# Antibody Fv design against the scorpion neurotoxin MeuNaTxalpha-10

Target sequence: ARDGYIAKPHNCVYECFDAFSSYCNGVCTKNGAKSGYCQILGIYGNGCWCIALPDNVPIRIPGKCH

Starting Fv (VH and VL): VH: QVQLVQSGAEVKKPGSSVKVSCKASGGTFSKSAVSWVRQAPGQGLEWMGWIYVYSGSTNYAQKFQGRVIITADESSNTAYMELNSLKSEDTAVYYCAKYSYIRYEDDDIDTYELKVIWGQGTMVTVSS VL: DIVLTQTPLSLPVSLGDQASISCRSSQSLLHPGGNYNLHWYLQKPGQSPKLLIYKVSNRASGVPDRFSGSGSGTDFTLKISRVEAEDLGVYFCSQISRPFLLTFGAGTKLELK

Structure prediction before any mutation:
Amino acid sequence: ARDGYIAKPHNCVYECFDAFSSYCNGVCTKNGAKSGYCQILGIYGNGCWCIALPDNVPIRIPGKCH
Amino acid sequence: QVQLVQSGAEVKKPGSSVKVSCKASGGTFSKSAVSWVRQAPGQGLEWMGWIYVYSGSTNYAQKFQGRVIITADESSNTAYMELNSLKSEDTAVYYCAKYSYIRYEDDDIDTYELKVIWGQGTMVTVSS
Amino acid sequence: DIVLTQTPLSLPVSLGDQASISCRSSQSLLHPGGNYNLHWYLQKPGQSPKLLIYKVSNRASGVPDRFSGSGSGTDFTLKISRVEAEDLGVYFCSQISRPFLLTFGAGTKLELK
């Protein structure tokens, strides 16, 4: 397990708009993470950051989002 | 280009309330956060709170919790800050600032630029 | 709460000088994912603040290359390689922390000797 942004195809984050919404926690836990939240004004804009995401779930890496 | 235009100066008595407006022209209002920051004469910048326009969710600095109400009307591209129970130490210029990002696509990598646009400021004077 | 301490509070210069302004935070500003939400603003006399540098070292659109930012952890610096008259004013550092709290340093006034 590791923390990260879930990578949607292809290498794109789940966008979010509210640091207090449960949206990102829902996205992250549905994919097997312990929890998640909206990281506001982060390295990839406003994206869902997941805590303890399973190793078999792709995470956003440096590079282009398609 | 995006501009933020604030309502005009106000003179208020202690104990009263003030509501300052901040209207965005151009750009996408709904996917941004609007921050309210004040500056007393000769002093630095003091953050009061902000609102996520899309959801209407707010977060306030502890100092202002219970006295400040920040709202937004997406249909008019306008945010509001209301400060209640005014005291003389609330005399300040009140600014709105719109925080958003711009995503740039490059051949090899995406980049994200922070954009912050400030209103012109609204002087609120509280005196007896 | 995160406190930002700017030094110096007043920086007298001659035009053409190098200038250096420090911003130190009470705790690490490193966000998950390797990001620092540490920004610099310039407020010229009689004007609203304007964004100068975002995320430590990135110049905002239209900002001349004589401005540069650097730092990590708790220590951040803004440098002006050759001060021009239009650079005079008050410089503020700012941070954005979780869940979405914003703080400012007290400001550094760049002024002529």

The target is the sodium channel neurotoxin MeuNaTxalpha-10 from Mesobuthus eupeus. The site takes in a loop from Phe17 to Phe20, strand residues Tyr37, Gln39 and Trp49, a largely hydrophobic loop from Ile40 to Asn46, and the C-terminal tail, Gly63 to Cys65. All structures and binding effects here are computed, and none is measured.

Antibody residues are marked heavy or light and numbered sequentially along each chain; unmarked residues are the toxin's. Each trial modifies the current lead, initially the starting Fv, and is compared with it.

## 1. Heavy 109 and light 98

Heavy isoleucine 109 to glutamate is paired with light arginine 98 to valine. The original residues rest against Gly63 and Tyr37, respectively. This variant's predicted binding is on par with the current lead's, and it is not kept.

The glutamate still meets Gly63. The valine only grazes Ala19 and Phe20, but light His31 picks up Tyr37, Gln39 and Trp49, which may compensate.

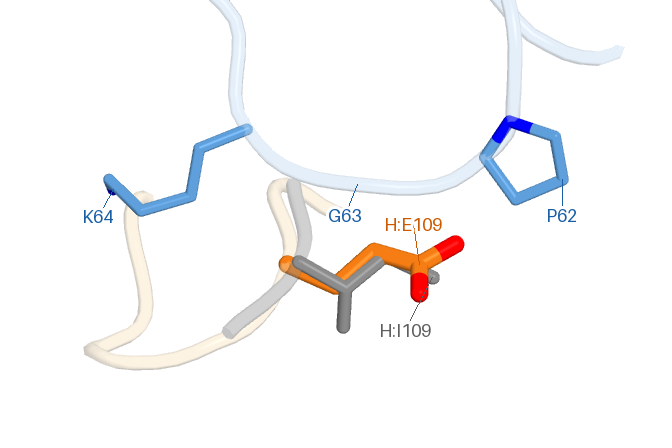
Heavy isoleucine 109 to glutamate near Gly63 and Lys64, with the old side chain gray, the new one orange and toxin residues blue. These views use one predicted model apiece and draw its polar contacts as dashes; some don't hold up in repeat predictions, and the text doesn't count them.

## 2. Heavy 31 and light 37

Heavy lysine 31 to leucine and light asparagine 37 to tyrosine replace residues lying against Phe17 and Leu41, respectively. The pair badly hurts predicted binding and is dropped.

The variant cannot be placed reliably on the toxin. A tyrosine might crowd the Leu41 loop, but either substitution could be responsible.

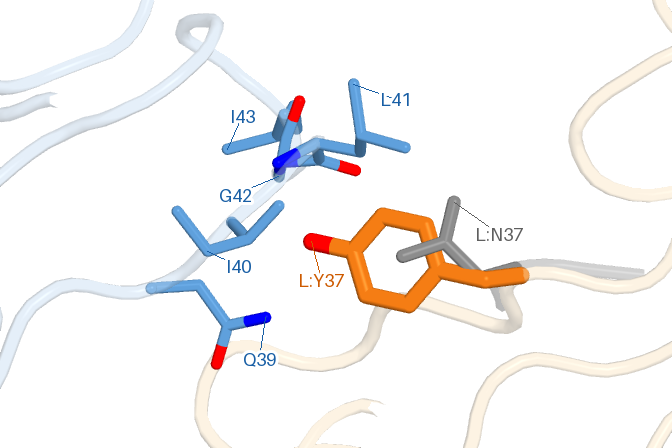
Light asparagine 37 to tyrosine, overlaid on the earlier pose, near Ile40, Leu41 and Gly42.

## 3. Heavy 57 and heavy 103

Heavy serine 57 to asparagine accompanies heavy arginine 103 to asparagine. The serine hydrogen-bonds to Asp18, and the arginine to the Cys65 backbone. The substitutions make the Fv less sticky in the prediction and are set aside.

Again the pose is too uncertain to read. Asparagine is much shorter than arginine and may fall short of Cys65.

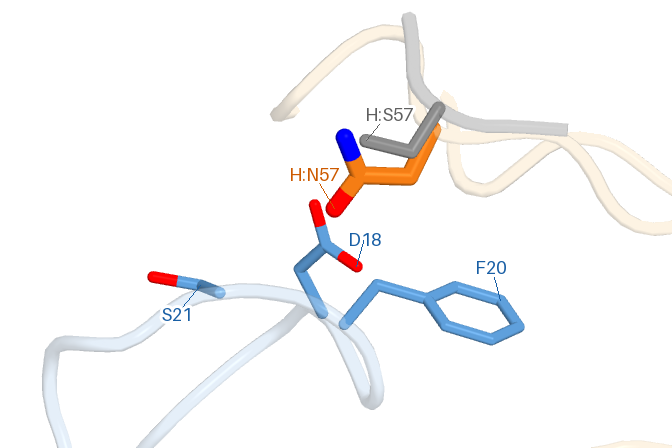
Heavy serine 57 to asparagine, overlaid on the earlier pose, near Asp18 and Phe20.

## 4. Heavy 101

Heavy tyrosine 101 to methionine changes a CDR-H3 residue that sits against Gly45 and Asn46. It is predicted to improve binding greatly, and the variant becomes the current lead.

The methionine touches Leu41 and Gly45. Heavy Tyr112 exchanges Gly45 for Ile43 and a hydrogen bond to Arg60, while light Lys55 bonds to the Leu41 backbone. A flexible, nonpolar chain probably fits this hydrophobic loop better than a rigid ring, letting its neighbors settle.

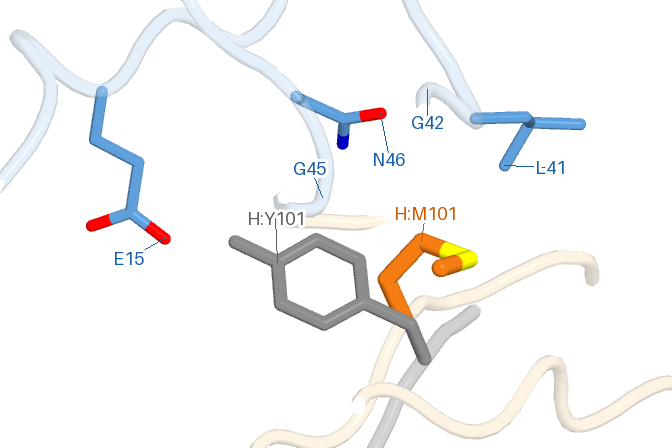
Heavy tyrosine 101 to methionine near Leu41, Gly45 and Asn46.

## 5. Light 35 and light 100

Light asparagine 35 to tryptophan comes with light phenylalanine 100 to valine. The asparagine bonds to the Leu41 backbone and touches Gly42 and Ile43; the phenylalanine contacts Ala19 and Ile40. Computed binding is stronger than the current lead's, and both substitutions carry forward.

The tryptophan gives up the hydrogen bond but covers Gln39, Gly42 and Ile43. The valine meets Phe20 and Ile40, and heavy Tyr99 reaches Leu41. Broader nonpolar burial may explain the gain, though neither substitution can be credited alone.

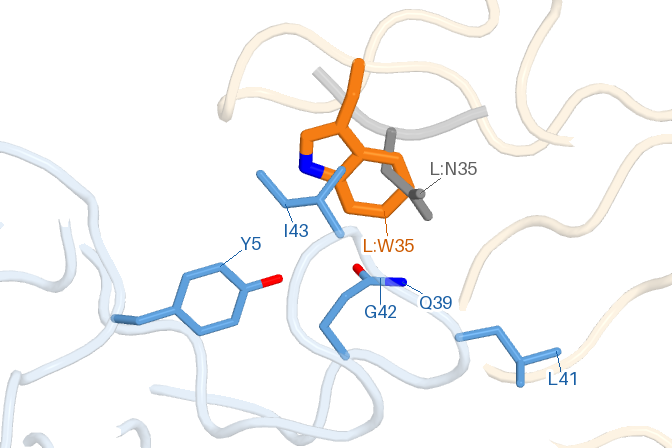
Light asparagine 35 to tryptophan near Gln39, Gly42 and Ile43.

## 6. Light 31 and light 99

Light histidine 31 to asparagine is combined with light proline 99 to aspartate. The histidine bonds to Tyr37 and Gln39 and leans on Trp49; the proline touches Phe20. The pair neither helps nor hurts modelled binding, so the current lead stands.

The asparagine makes no lasting contact, and the aspartate only brushes Phe20. New hydrogen bonds to Gln39 from light Trp35 and the light Pro32 backbone may offset the losses.

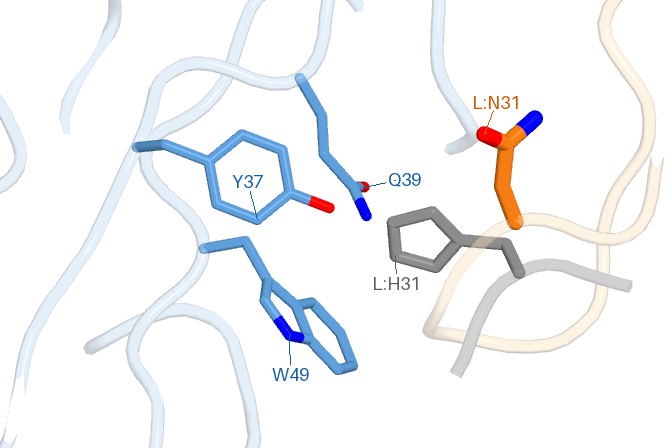
Light histidine 31 to asparagine near Tyr37, Gln39 and Trp49.

## 7. Heavy 54

Heavy tyrosine 54 to lysine alters a CDR-H2 residue that just skims Phe17. It leaves the Fv no more or less sticky in the prediction and is not adopted.

The lysine is equally marginal, suggesting that this edge position contributes little.

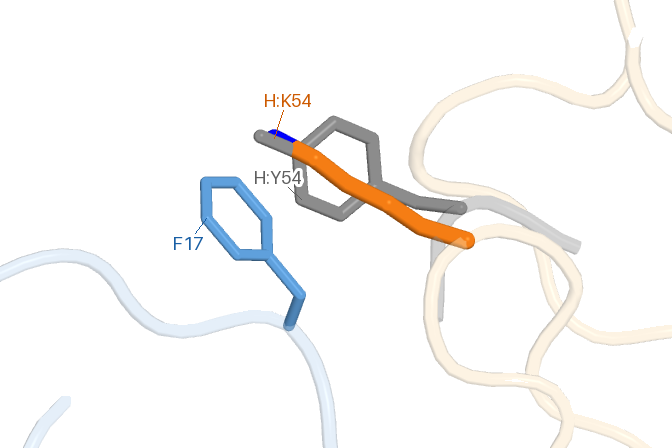
Heavy tyrosine 54 to lysine near Phe17.

## 8. Heavy 109 and light 98

Heavy isoleucine 109 to valine and light arginine 98 to methionine revisit the contacts with Gly63 and Tyr37. They are expected to make no real difference to binding and are not retained.

The valine keeps Gly63, while the methionine spreads across Ala19, Tyr37, Gln39 and Ile40. Why this wider contact brings no gain is unclear.

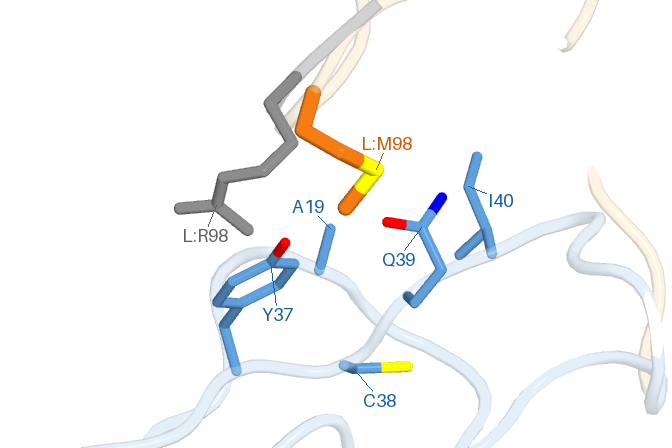
Light arginine 98 to methionine near Ala19, Tyr37, Gln39 and Ile40.

## 9. Heavy 52 and heavy 108

Heavy tyrosine 52 to proline is tried with heavy aspartate 108 to glutamate. The tyrosine lies against Asp18 and Ile40; the aspartate hardly reaches Gly63 and Lys64. Predicted binding is about level with the current lead, which stays.

The proline merely grazes Phe17, and the glutamate remains peripheral. Heavy Asp110 gains a salt bridge with Lys64, perhaps balancing the lost packing.

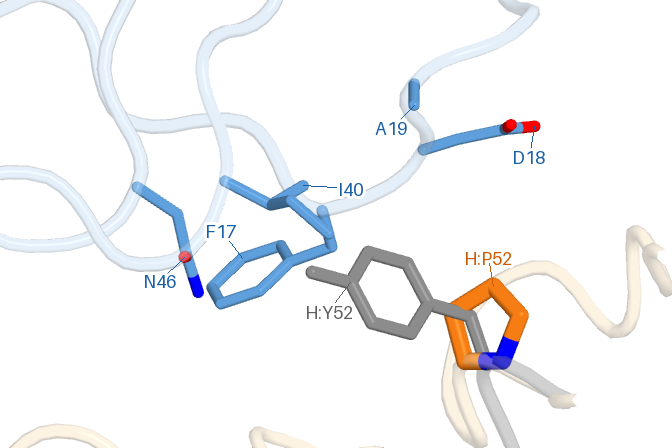
Heavy tyrosine 52 to proline near Phe17, Asp18 and Ile40.

## 10. Heavy 112 and light 33

Heavy tyrosine 112 to aspartate is joined by light glycine 33 to alanine. The tyrosine spans Ile43, Tyr44 and Gly45; the glycine is in faint contact with Trp49. The pair severely hurts computed binding and is discarded.

The alanine settles against Trp49, and the aspartate touches Tyr44 and bonds to the backbone of Ile43 and Gly45. However, heavy Arg103, Asp106 and Ile109 lose contacts with the toxin's tail. The ring may both cover the hydrophobic loop and brace CDR-H3, which a small charged group would do poorly.

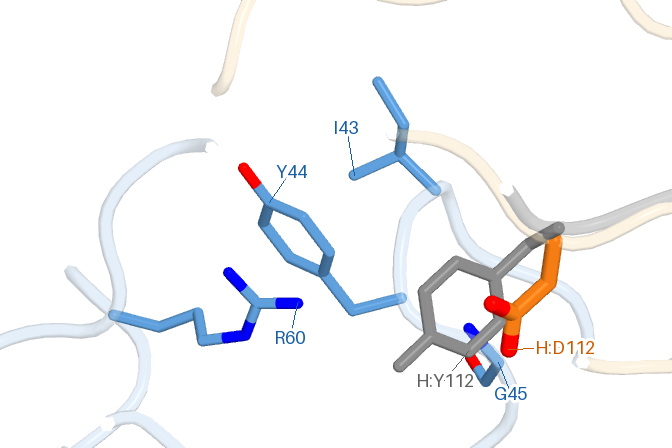
Heavy tyrosine 112 to aspartate near Ile43, Tyr44 and Gly45.

## 11. Heavy 55

Heavy serine 55 to alanine removes a hydroxyl from a residue touching Asp18. The Fv is modelled as about equally sticky, and the current lead is unchanged.

Alanine keeps the contact, so the hydroxyl appears dispensable.

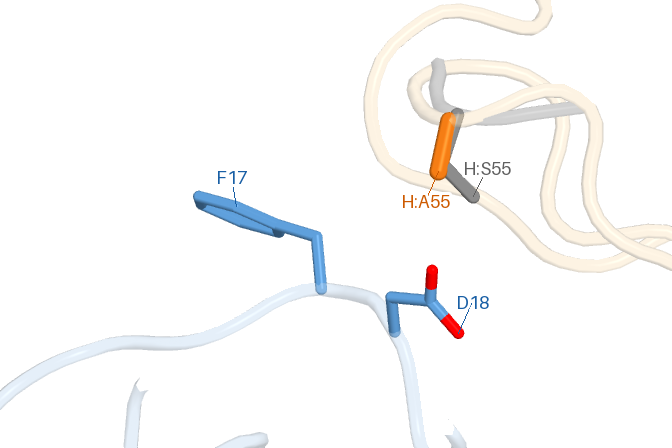
Heavy serine 55 to alanine near Phe17 and Asp18.

## 12. Light 35 and light 98

Light tryptophan 35 to glutamate is paired with light arginine 98 to isoleucine. The tryptophan covers Gln39, Gly42 and Ile43, and the arginine meets Tyr37. The pair is predicted to impair binding and is not kept.

The isoleucine retains Tyr37. The glutamate still touches Gly42 and Ile43 and bonds to Tyr5 and the Ile43 backbone, but it leaves Gln39, and heavy Tyr99 loses Leu41. Since light 98 tolerates other nonpolar residues, swapping a ring for a charge beside the hydrophobic loop is the likelier cause.

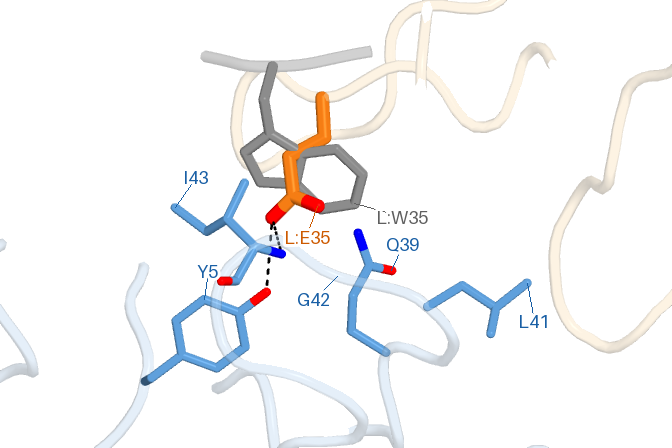
Light tryptophan 35 to glutamate near Tyr5, Gln39, Gly42 and Ile43.

## 13. Heavy 112 and light 96

Heavy tyrosine 112 to leucine accompanies light isoleucine 96 to serine. The tyrosine lies along Ile43 to Gly45, while the isoleucine brushes Ile40 and Leu41. Predicted binding is far weaker than the current lead's, and the variant is dropped.

The leucine reaches only Tyr44, and the serine has no stable contact. As in trial 10, heavy Arg103 and Asp106 lose their bonds to the tail. This suggests that heavy 112 needs more than hydrophobicity, although both trials include a second substitution.

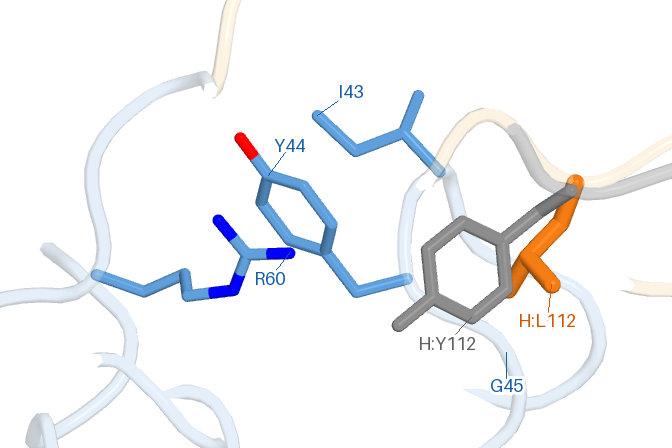
Heavy tyrosine 112 to leucine near Ile43, Tyr44 and Gly45.

## 14. Heavy 103

Heavy arginine 103 to isoleucine replaces a side chain that touches Cys65 and bonds to its backbone. The substitution hurts modelled binding and is set aside.

The isoleucine contacts Tyr44 instead. Heavy Asp106 and Ile109 also let go of the tail, and a new salt bridge from heavy Glu105 to Arg60 evidently does not compensate. Consistent with trial 3, a long hydrogen-bond donor seems to hold the tail in place.

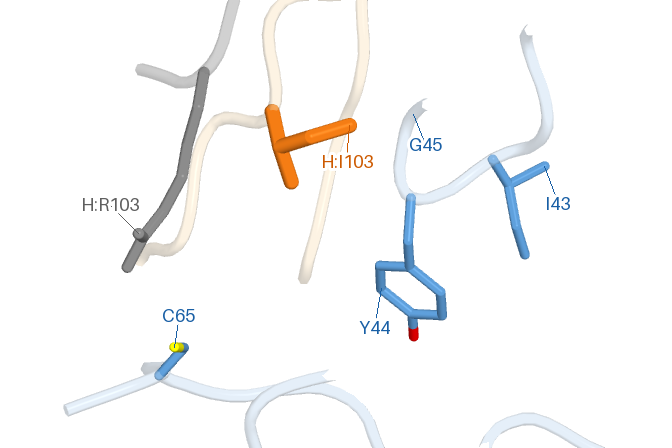
Heavy arginine 103 to isoleucine near Tyr44 and Cys65.

## 15. Heavy 52 and light 100

Heavy tyrosine 52 to leucine comes with light valine 100 to leucine. Both original residues touch Ile40, the tyrosine also meeting Asp18 and the valine Phe20. The pair makes the Fv stickier in the prediction, and it becomes the current lead.

Both leucines keep those contacts and heavy Leu52 adds Ala19, though heavy Leu114 loses Leu41. They may fill the nonpolar patch around Ile40 more snugly, but their separate contributions are unknown.

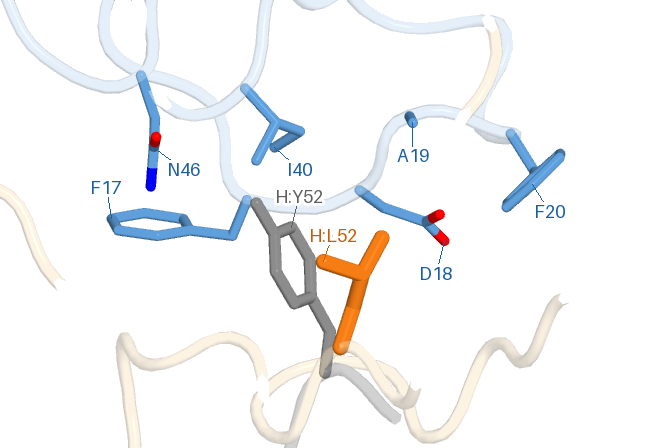
Heavy tyrosine 52 to leucine near Asp18, Ala19 and Ile40.

## The resulting design

The best design carries heavy Leu52 and Met101 with light Trp35 and Leu100. It has a confidently modelled interface and is predicted to bind far better than the starting Fv.

Final sequence: VH: QVQLVQSGAEVKKPGSSVKVSCKASGGTFSKSAVSWVRQAPGQGLEWMGWILVYSGSTNYAQKFQGRVIITADESSNTAYMELNSLKSEDTAVYYCAKYSMIRYEDDDIDTYELKVIWGQGTMVTVSS VL: DIVLTQTPLSLPVSLGDQASISCRSSQSLLHPGGWYNLHWYLQKPGQSPKLLIYKVSNRASGVPDRFSGSGSGTDFTLKISRVEAEDLGVYFCSQISRPLLLTFGAGTKLELK

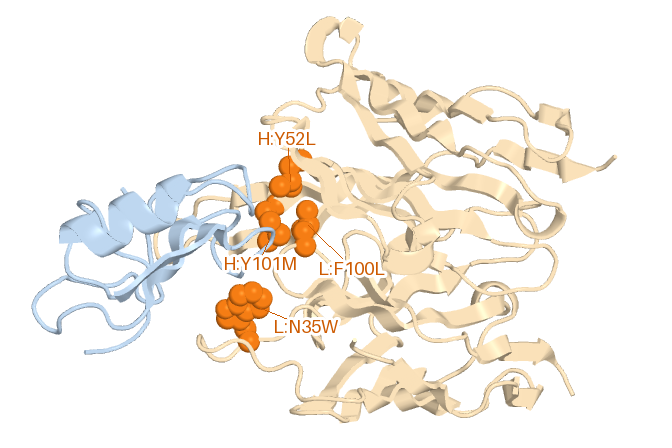
The final complex, with the toxin pale blue, the Fv pale orange and side chains that differ from the start as orange spheres.

## What the target wants

The predictions favor nonpolar coverage of the loop from Ile40 to Gly45. Methionine at heavy 101 has the clearest support, as a large gain from a single substitution. Paired trials point to large aromatics at heavy 112 and light 35, and to leucines at heavy 52 and light 100, where Ile40 adjoins Ala19 and Phe20. The tail favors arginine at heavy 103, bonded to the Cys65 backbone.

Heavy 54, 55 and 109 and light 98 appear tolerant, with little to gain. The predictions argue against shortening heavy 103, removing the ring at heavy 112, or putting acidic side chains against the hydrophobic loop, even when they form new hydrogen bonds. Leucine at heavy 31 combined with tyrosine at light 37 is also best avoided.